# Shaping a nanobody against holo-[acyl-carrier-protein] synthase

The target is holo-[acyl-carrier-protein] synthase from Clostridiales bacterium UBA8960, possibly just one domain of it: MFEEKGNNLQTIAGNFAAKEAISKSLGLGIRGYNFKDIEILRNSLGKPIVNTYNNLEQICIQYSVLEIKVSISHSDNYAVANAITITT

The starting binder is a 124-residue nanobody: QVQLVESGGGLVQAGGSLRLSCAASRRISGVRNMAWFRQAPGKEREFVAKIRIDLNITTYGDSVKGRFTISRDNAEYLVYLQMDSLKPEDTAVYYCAASRINVFVLEPEDVDYWGQGTQVTVSS

Here is the predicted structure of the unmutated complex.
């Protein structure tokens, strides 16, 4: 489960959508990690930053993943996220 | 508390070479990128070079590509910047930087630790 401040439904939905998009961007052949291995942070300008941890970090190193970019959009009743995995 | 300490700056003639070193005062948990930035008087801090620690992948600013080489020592928290074919335009204070986030293009806002800087002066 997420360890972030605030737990209103939009924030929880946005984080969930983001982690789903990140998982899809990593591809079908990448396994053996869970959602707690993904952290979504914000830099000082509010840009979302994706860090990976534990087993997922090792998998990303193995596949030469340079960065995972994510965007998160909210509407009244939905959250939508997109992610792109950048490799060498 | 982490401190980054640069060394190797100085005065050199155009066409010459310098090697900068950056040492961390202690092990930095979670550092993912080490980098060099530079700042000339009256200008903004400019990206020079970055190395992604776990992948050993390097990137360079357009103005230094082909002339500068970033590298690291596997046994220590040491990062080097070999600067060849120096030009007067390379004159600046050079800063070592460390970041704990996964980004390919490192911006100053993404940096967690800065060194104090070392002066490089290239005379014509």
């Amino acid at each position: 489960m997420f360890e972030e401040k605030g737990n209103n439904l939009q924030t929880i939905a946005g984080n969930f959508a983001a982690k789903e998009a990140i998982s899809k961007s990593l591809g079908l052949g990448i396994r053996g990690y869970n959602f707690k291995d993904i952290e979504i942070l914000r830099n000082s300008l509010g840009k979302p930053i994706v860090n990976t941890y534990n087993n997922l970090e090792q998998i990303c190193i193995q596949y030469s993943v340079l960065e995972i970019k994510v965007s998160i959009s909210h509407s009244d009743n939905y959250a939508v996220a997109n992610a792109i995995t950048i490799t060498t | 508390q982490v401190q980054l300490v640069e060394s190797g700056g100085g005065l050199v003639q155009a066409g010459g070479s310098l090697r900068l070193s950056c040492a961390a005062s202690r092990r930095i948990s979670g550092v993912r990128n080490m980098a060099w930035f530079r700042q000339a008087p009256g200008k903004e801090r400019e990206f020079v070079a970055k190395i992604r620690i776990d992948l050993n992948i390097t990137t360079y600013g357009d103005s230094v590509k082909g002339r500068f080489t970033i590298s690291r020592d596997n046994a220590e928290y040491l990062v080097y910047l070999q600067m060849d074919s120096l030009k007067p335009e390379d004159t600046a204070v050079y800063y070592c930087a460390a970041s704990r986030i996964n980004v390919f293009v490192l911006e100053p806002e993404d940096v967690d630790y800065w060194g104090q800087g070392t002066q490089v002066t290239v005379s014509s």

The site spans target strands bearing Leu41, Ile49, Asn51 and Leu66, their neighboring loops, and a helix bearing Glu57 and Ile61. The binder's CDR3 lies mainly against the strands, while CDR1 and CDR2 reach the helix. Numbering is sequential along each chain and follows no antibody scheme.

All structures and outcomes here are computer predictions, not measurements. Each step mutates the best design so far, called the parent, and is compared with it.

## CDR3 and the strands around target Ile49

What does I101Y do, given that binder Ile101 rests against target Ile49? The predicted effect is strongly positive, and this design becomes the parent. Tyr101 keeps that contact, extends to target Leu41 and Asn43, and hydrogen-bonds to the backbone of target Arg42. Binder Glu109 also gains a backbone hydrogen bond with target Ser44. The ring probably covers more of the strand surface while placing its hydroxyl within reach of a polar partner.

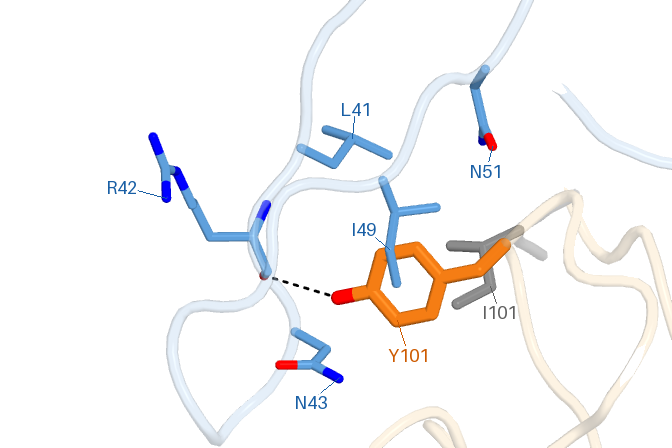
I101Y is shown with the old side chain in gray, the new one in orange, and target Leu41, Arg42, Asn43, Ile49 and Asn51 in blue. Dashes in these pictures mark polar contacts in a single prediction; a bond that most other predictions lack is treated as absent in the text.

How does Y101V fare, replacing the tyrosine that spans target Leu41, Arg42, Asn43 and Ile49? It ranks lower than the parent. Valine reaches only Ile49, and binder Glu109 loses its new bond. A short hydrophobic branch seems able to do just part of tyrosine's job.

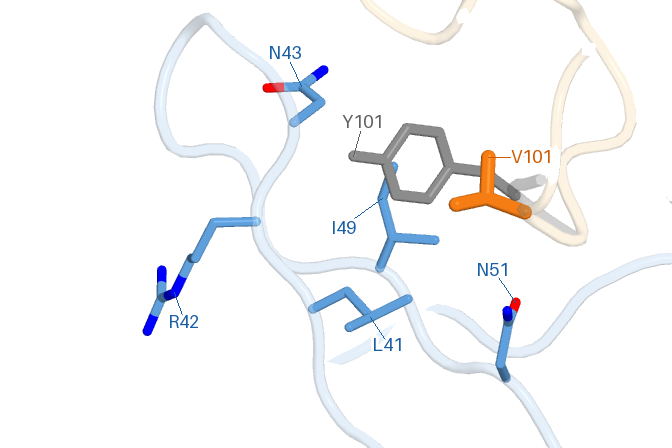
Y101V is shown beside target Leu41, Arg42, Asn43, Ile49 and Asn51.

What if Y101E puts an acid on that same patch? The variant is far less likely to bind, by the model. No reliable binding arrangement emerges, so its contacts are unknown. A carboxylate would plausibly be costly to bury against target Leu41 and Ile49.

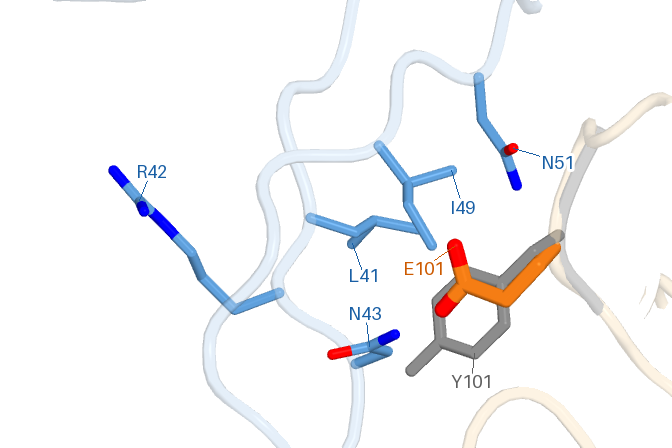
Y101E is laid onto the parent's pose, with target Leu41, Arg42, Asn43, Ile49 and Asn51.

What comes of Y101R/V105Y, which replaces the same tyrosine and enlarges binder Val105, a residue that only grazes target Glu67? The pair is computed to be highly unfavorable, and the model cannot place the binder with confidence. Losing Tyr101 is a likely cause, though the two mutations cannot be separated.

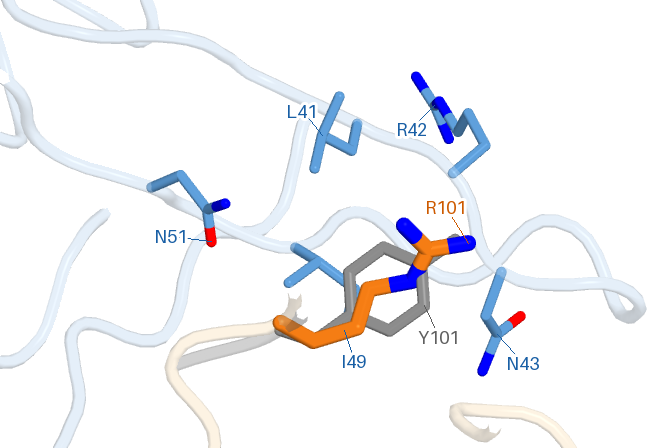
Y101R is shown with target Leu41, Arg42, Asn43, Ile49 and Asn51.

## Along CDR3 and across to CDR1

Binder Phe104 lies against target Leu66, and its backbone hydrogen-bonds to target Glu67, so what does F104G do? The ranking is essentially unchanged, and the parent stays. Glycine gives up the Leu66 contact but keeps the hydrogen bond, suggesting that the ring contributes little.

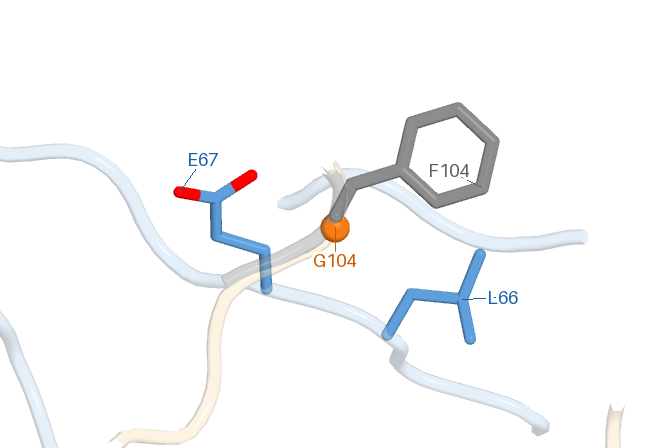
F104G is shown next to target Leu66 and Glu67.

And what of Y101G, which removes the side chain touching target Leu41, Arg42, Asn43 and Ile49? It is predicted to destabilize the complex greatly, and no dependable pose remains. Glycine offers neither a packing surface nor a hydroxyl, and it may also loosen the loop.

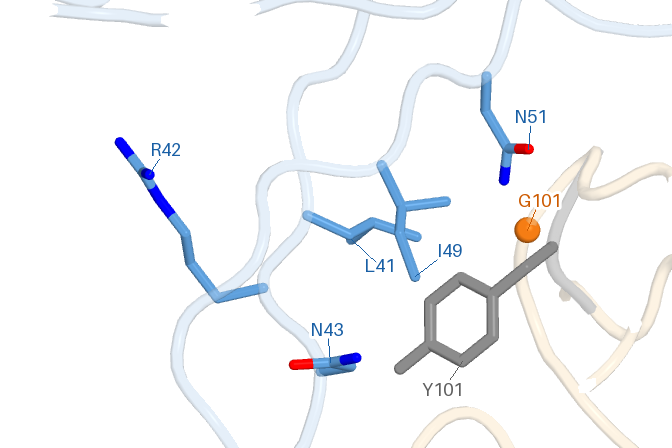
Y101G is shown among target Leu41, Arg42, Asn43, Ile49 and Asn51.

How does R32K affect CDR1, where binder Arg32 forms a salt bridge with target Glu57 and a hydrogen bond to the backbone of target Thr52? The predicted effect is neutral, and the mutation is not kept. Lysine makes both interactions, so either long, positive side chain appears to serve.

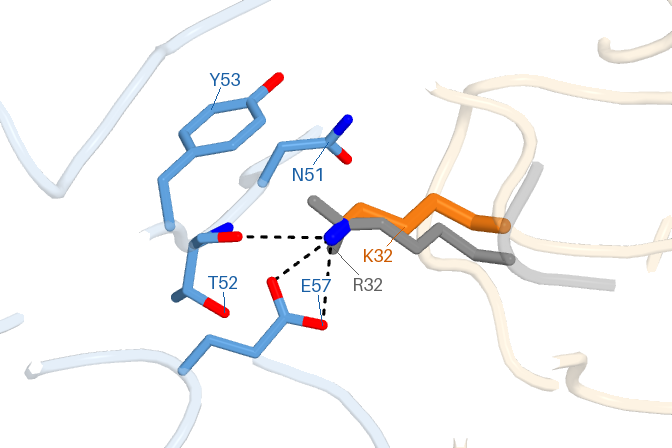
R32K is shown with target Asn51, Thr52, Tyr53 and Glu57.

What happens with Y101Q/N102S, which changes both the tyrosine on the strands and binder Asn102, whose contacts are packing and a backbone hydrogen bond with target Asn51? This variant ranks far lower, and its position on the target is uncertain. Glutamine can form hydrogen bonds but lacks tyrosine's broad ring, which may explain the drop, although serine could share the blame.

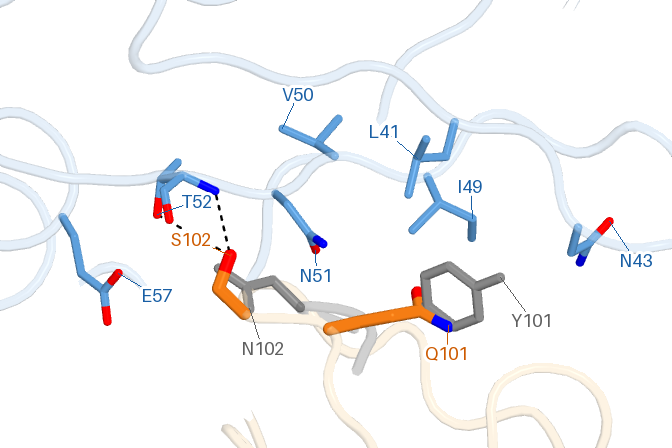
Y101Q/N102S is shown with target Leu41, Asn43, Ile49, Val50, Asn51, Thr52 and Glu57.

What does F104E do where the binder's phenylalanine meets target Leu66 and Glu67? By the model, binding is about as likely as before, and the parent is retained. Glu104 still touches Leu66 and keeps the backbone hydrogen bond, despite bringing its negative charge near Glu67. As with glycine, the backbone seems to matter more than the side chain.

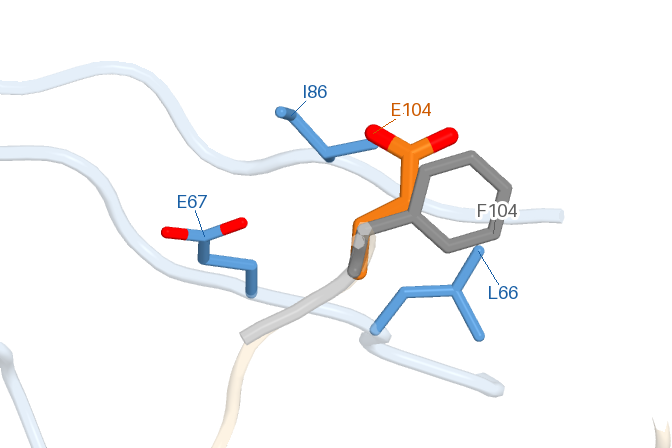
F104E is shown beside target Leu66, Glu67 and Ile86.

How does G30K/N102L fare, given that binder Gly30 has no lasting target contact and binder Asn102 sits against target Asn51? The pair is computed to be favorable and becomes the parent. Leu102 preserves the packing and backbone hydrogen bond with Asn51, while Lys30 finds no steady partner. Binder Tyr101 gains packing against target Arg42, and binder Asp54 loses contact with target Ile61. Leucine may fit the strand surface better, but this step cannot assign the gain to either mutation.

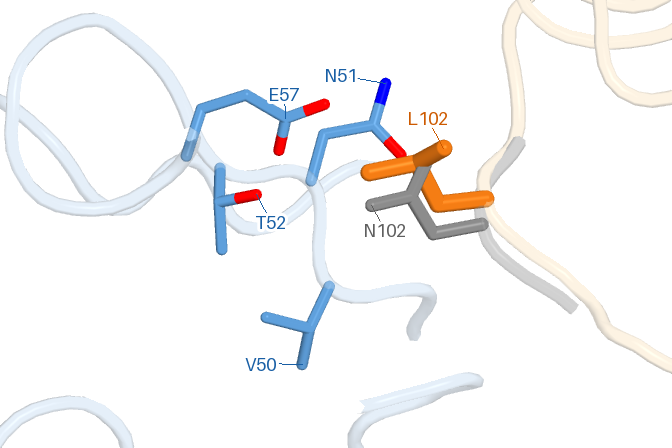
N102L is shown with target Val50, Asn51, Thr52 and Glu57.

What follows from Y101H/E109Q, altering the tyrosine on the target's Leu41 and Ile49 patch along with binder Glu109, which contacts target Ser44 and Leu45? The predicted effect is strongly negative, with no trustworthy pose to inspect. Histidine's smaller, more polar ring may be a poor substitute for tyrosine, though E109Q could also contribute.

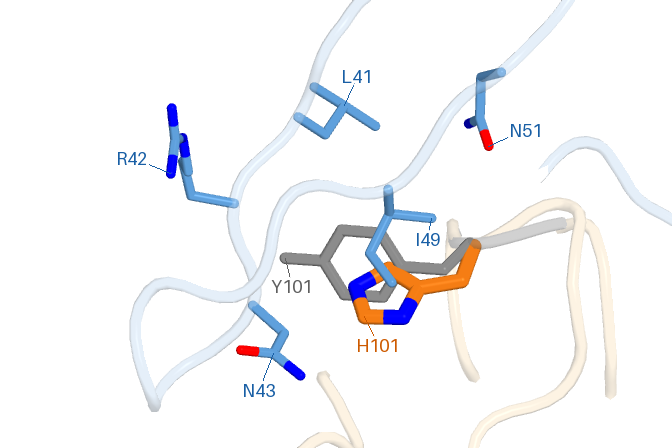
Y101H is laid onto the parent's pose, with target Leu41, Arg42, Asn43, Ile49 and Asn51.

What does V105N change at a binder position that only brushes target Glu67? It ranks about level with the parent and is not carried forward. Asparagine likewise hardly meets the target, which probably explains the tolerance. Contacts rearrange elsewhere, with binder Lys30 replacing binder Arg52 in a salt bridge to target Glu57.

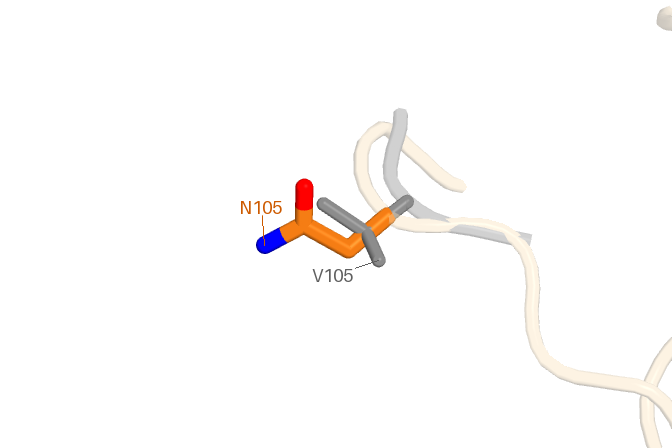
V105N is shown with no target residue near enough to draw.

## CDR2, CDR3 and the target's strands and helix

What does I57Y do in CDR2, where binder Ile57 scarcely reaches target Leu66? It is predicted to stabilize the complex and becomes the parent. Tyr57 rests against target Leu66 and Thr88, so the longer aromatic side chain likely fills space that isoleucine leaves open. Binder Asp110 gains a salt bridge with target Lys47, and binder Asp54 again touches target Ile61. The gain comes even though binder Arg32 and Arg52 lose their salt bridges to target Glu57.

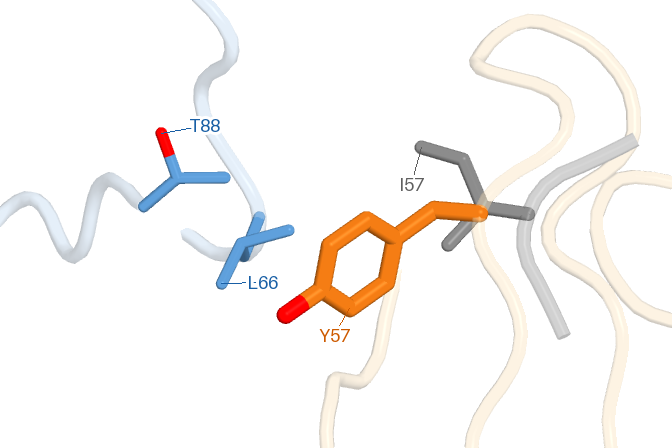
I57Y is shown next to target Leu66 and Thr88.

What does L102Y do in CDR3, where the leucine lies against target Asn51 and bonds to it through its backbone? The variant ranks far lower. Yet Tyr102 makes extensive contacts, including hydrogen bonds with target Val50, Thr52, Glu57 and Ile68 and packing against target Cys60, Val65 and Glu67. Meanwhile, binder positions 100 and 102 lose their hydrogen bonds to target Asn51, and binder Tyr101 loses its bond to target Arg42. Accommodating the bulky ring apparently pulls CDR3 away from more valuable interactions.

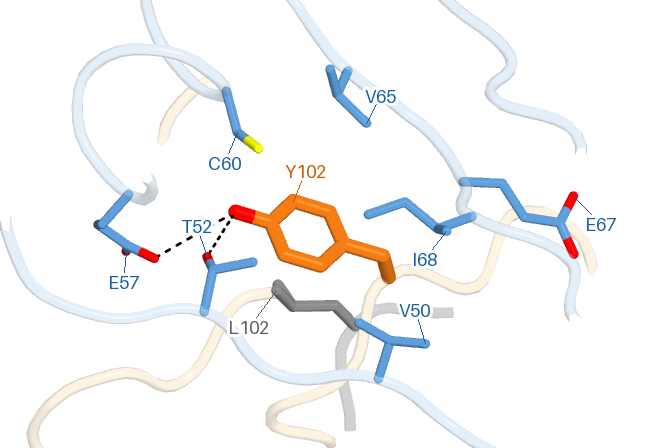
L102Y is shown among target Val50, Thr52, Glu57, Cys60, Val65, Glu67 and Ile68.

How about L102A, which shortens that same leucine beside target Asn51? The mutation is computed to be unfavorable. Alanine retains the backbone hydrogen bond but loses the packing. Taken with the tyrosine result, this suggests that the position suits a side chain of intermediate size.

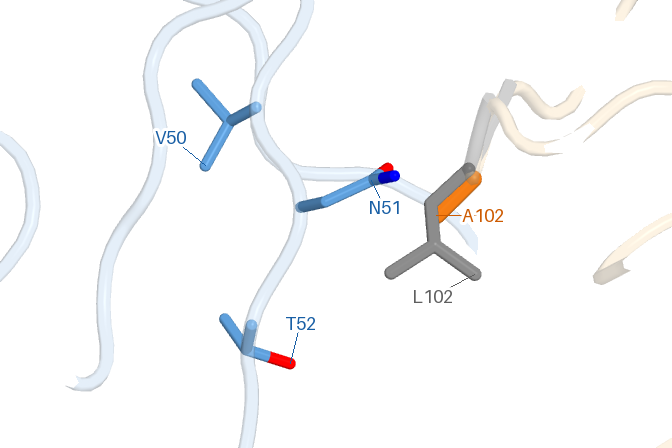
L102A is shown with target Val50, Asn51 and Thr52.

Binder Asp54 touches target Ile61 and sits near the like charge of target Glu57, so what does D54F bring? The model finds this variant less likely to bind. Phenylalanine removes the charge but makes only glancing contact with either helix residue. Lost packing and an exposed hydrophobic ring may outweigh any relief from repulsion.

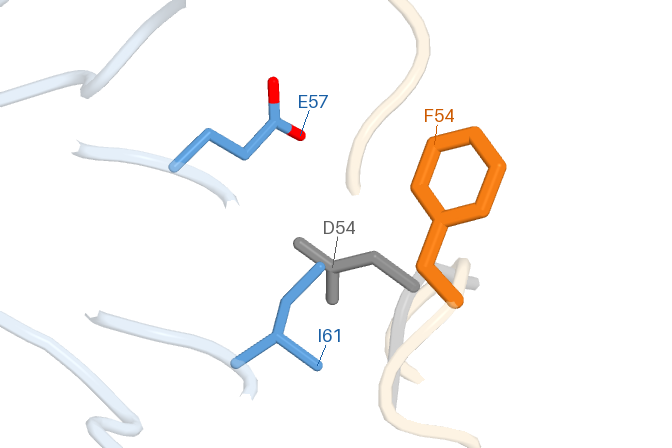
D54F is shown beside target Glu57 and Ile61.

What happens with R100I, given that the backbone of binder Arg100 hydrogen-bonds to target Asn51? It is predicted to destabilize the complex severely. The binder shifts, and Ile100 holds no steady contact with the target. A side chain branched close to the backbone might reshape the loop, but the contacts alone do not explain why arginine is preferred.

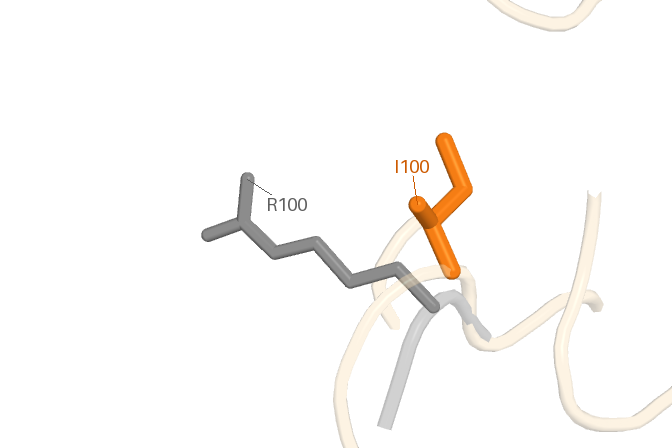
R100I is shown with the parent laid onto the new pose and no target residue near enough to draw.

## The whole interface

The best design carries G30K/I57Y/I101Y/N102L and ranks far higher than the start, with moderate confidence in its predicted interface: QVQLVESGGGLVQAGGSLRLSCAASRRISKVRNMAWFRQAPGKEREFVAKIRIDLNYTTYGDSVKGRFTISRDNAEYLVYLQMDSLKPEDTAVYYCAASRYLVFVLEPEDVDYWGQGTQVTVSS

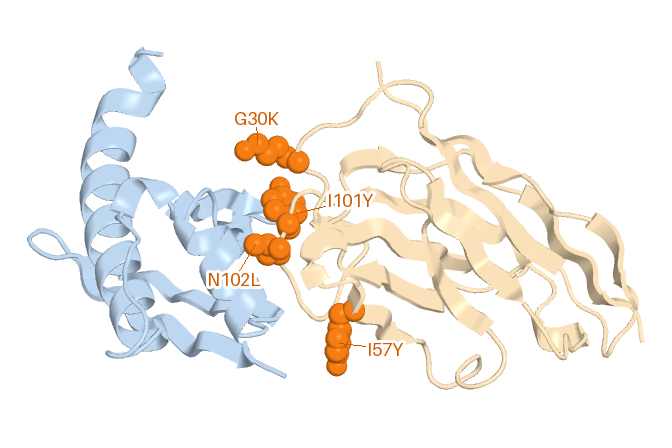
The final complex is shown with the target in pale blue, the binder in pale orange, and the side chains that differ from the start as orange spheres.

Above all, the predictions favor tyrosine at binder position 101, with its ring across target Leu41, Asn43 and Ile49 and a hydrogen bond to the backbone of target Arg42. On either side, they favor binder Arg100 and a medium-sized residue such as Leu102, both bonding through their backbones to target Asn51. In CDR2, they favor Tyr57 against target Leu66 and Thr88, and aspartate over phenylalanine at position 54.

Other binder positions appear more permissive: 32 accepts arginine or lysine, 104 accepts glycine or glutamate with its backbone hydrogen bond intact, and 105 accepts asparagine. The separate value of Lys30 is unknown.

The predictions argue against small or charged replacements for binder Tyr101, either alanine or tyrosine at 102, and isoleucine at 100. They favor added packing that leaves CDR3's hydrogen bonds to target Arg42 and Asn51 in place.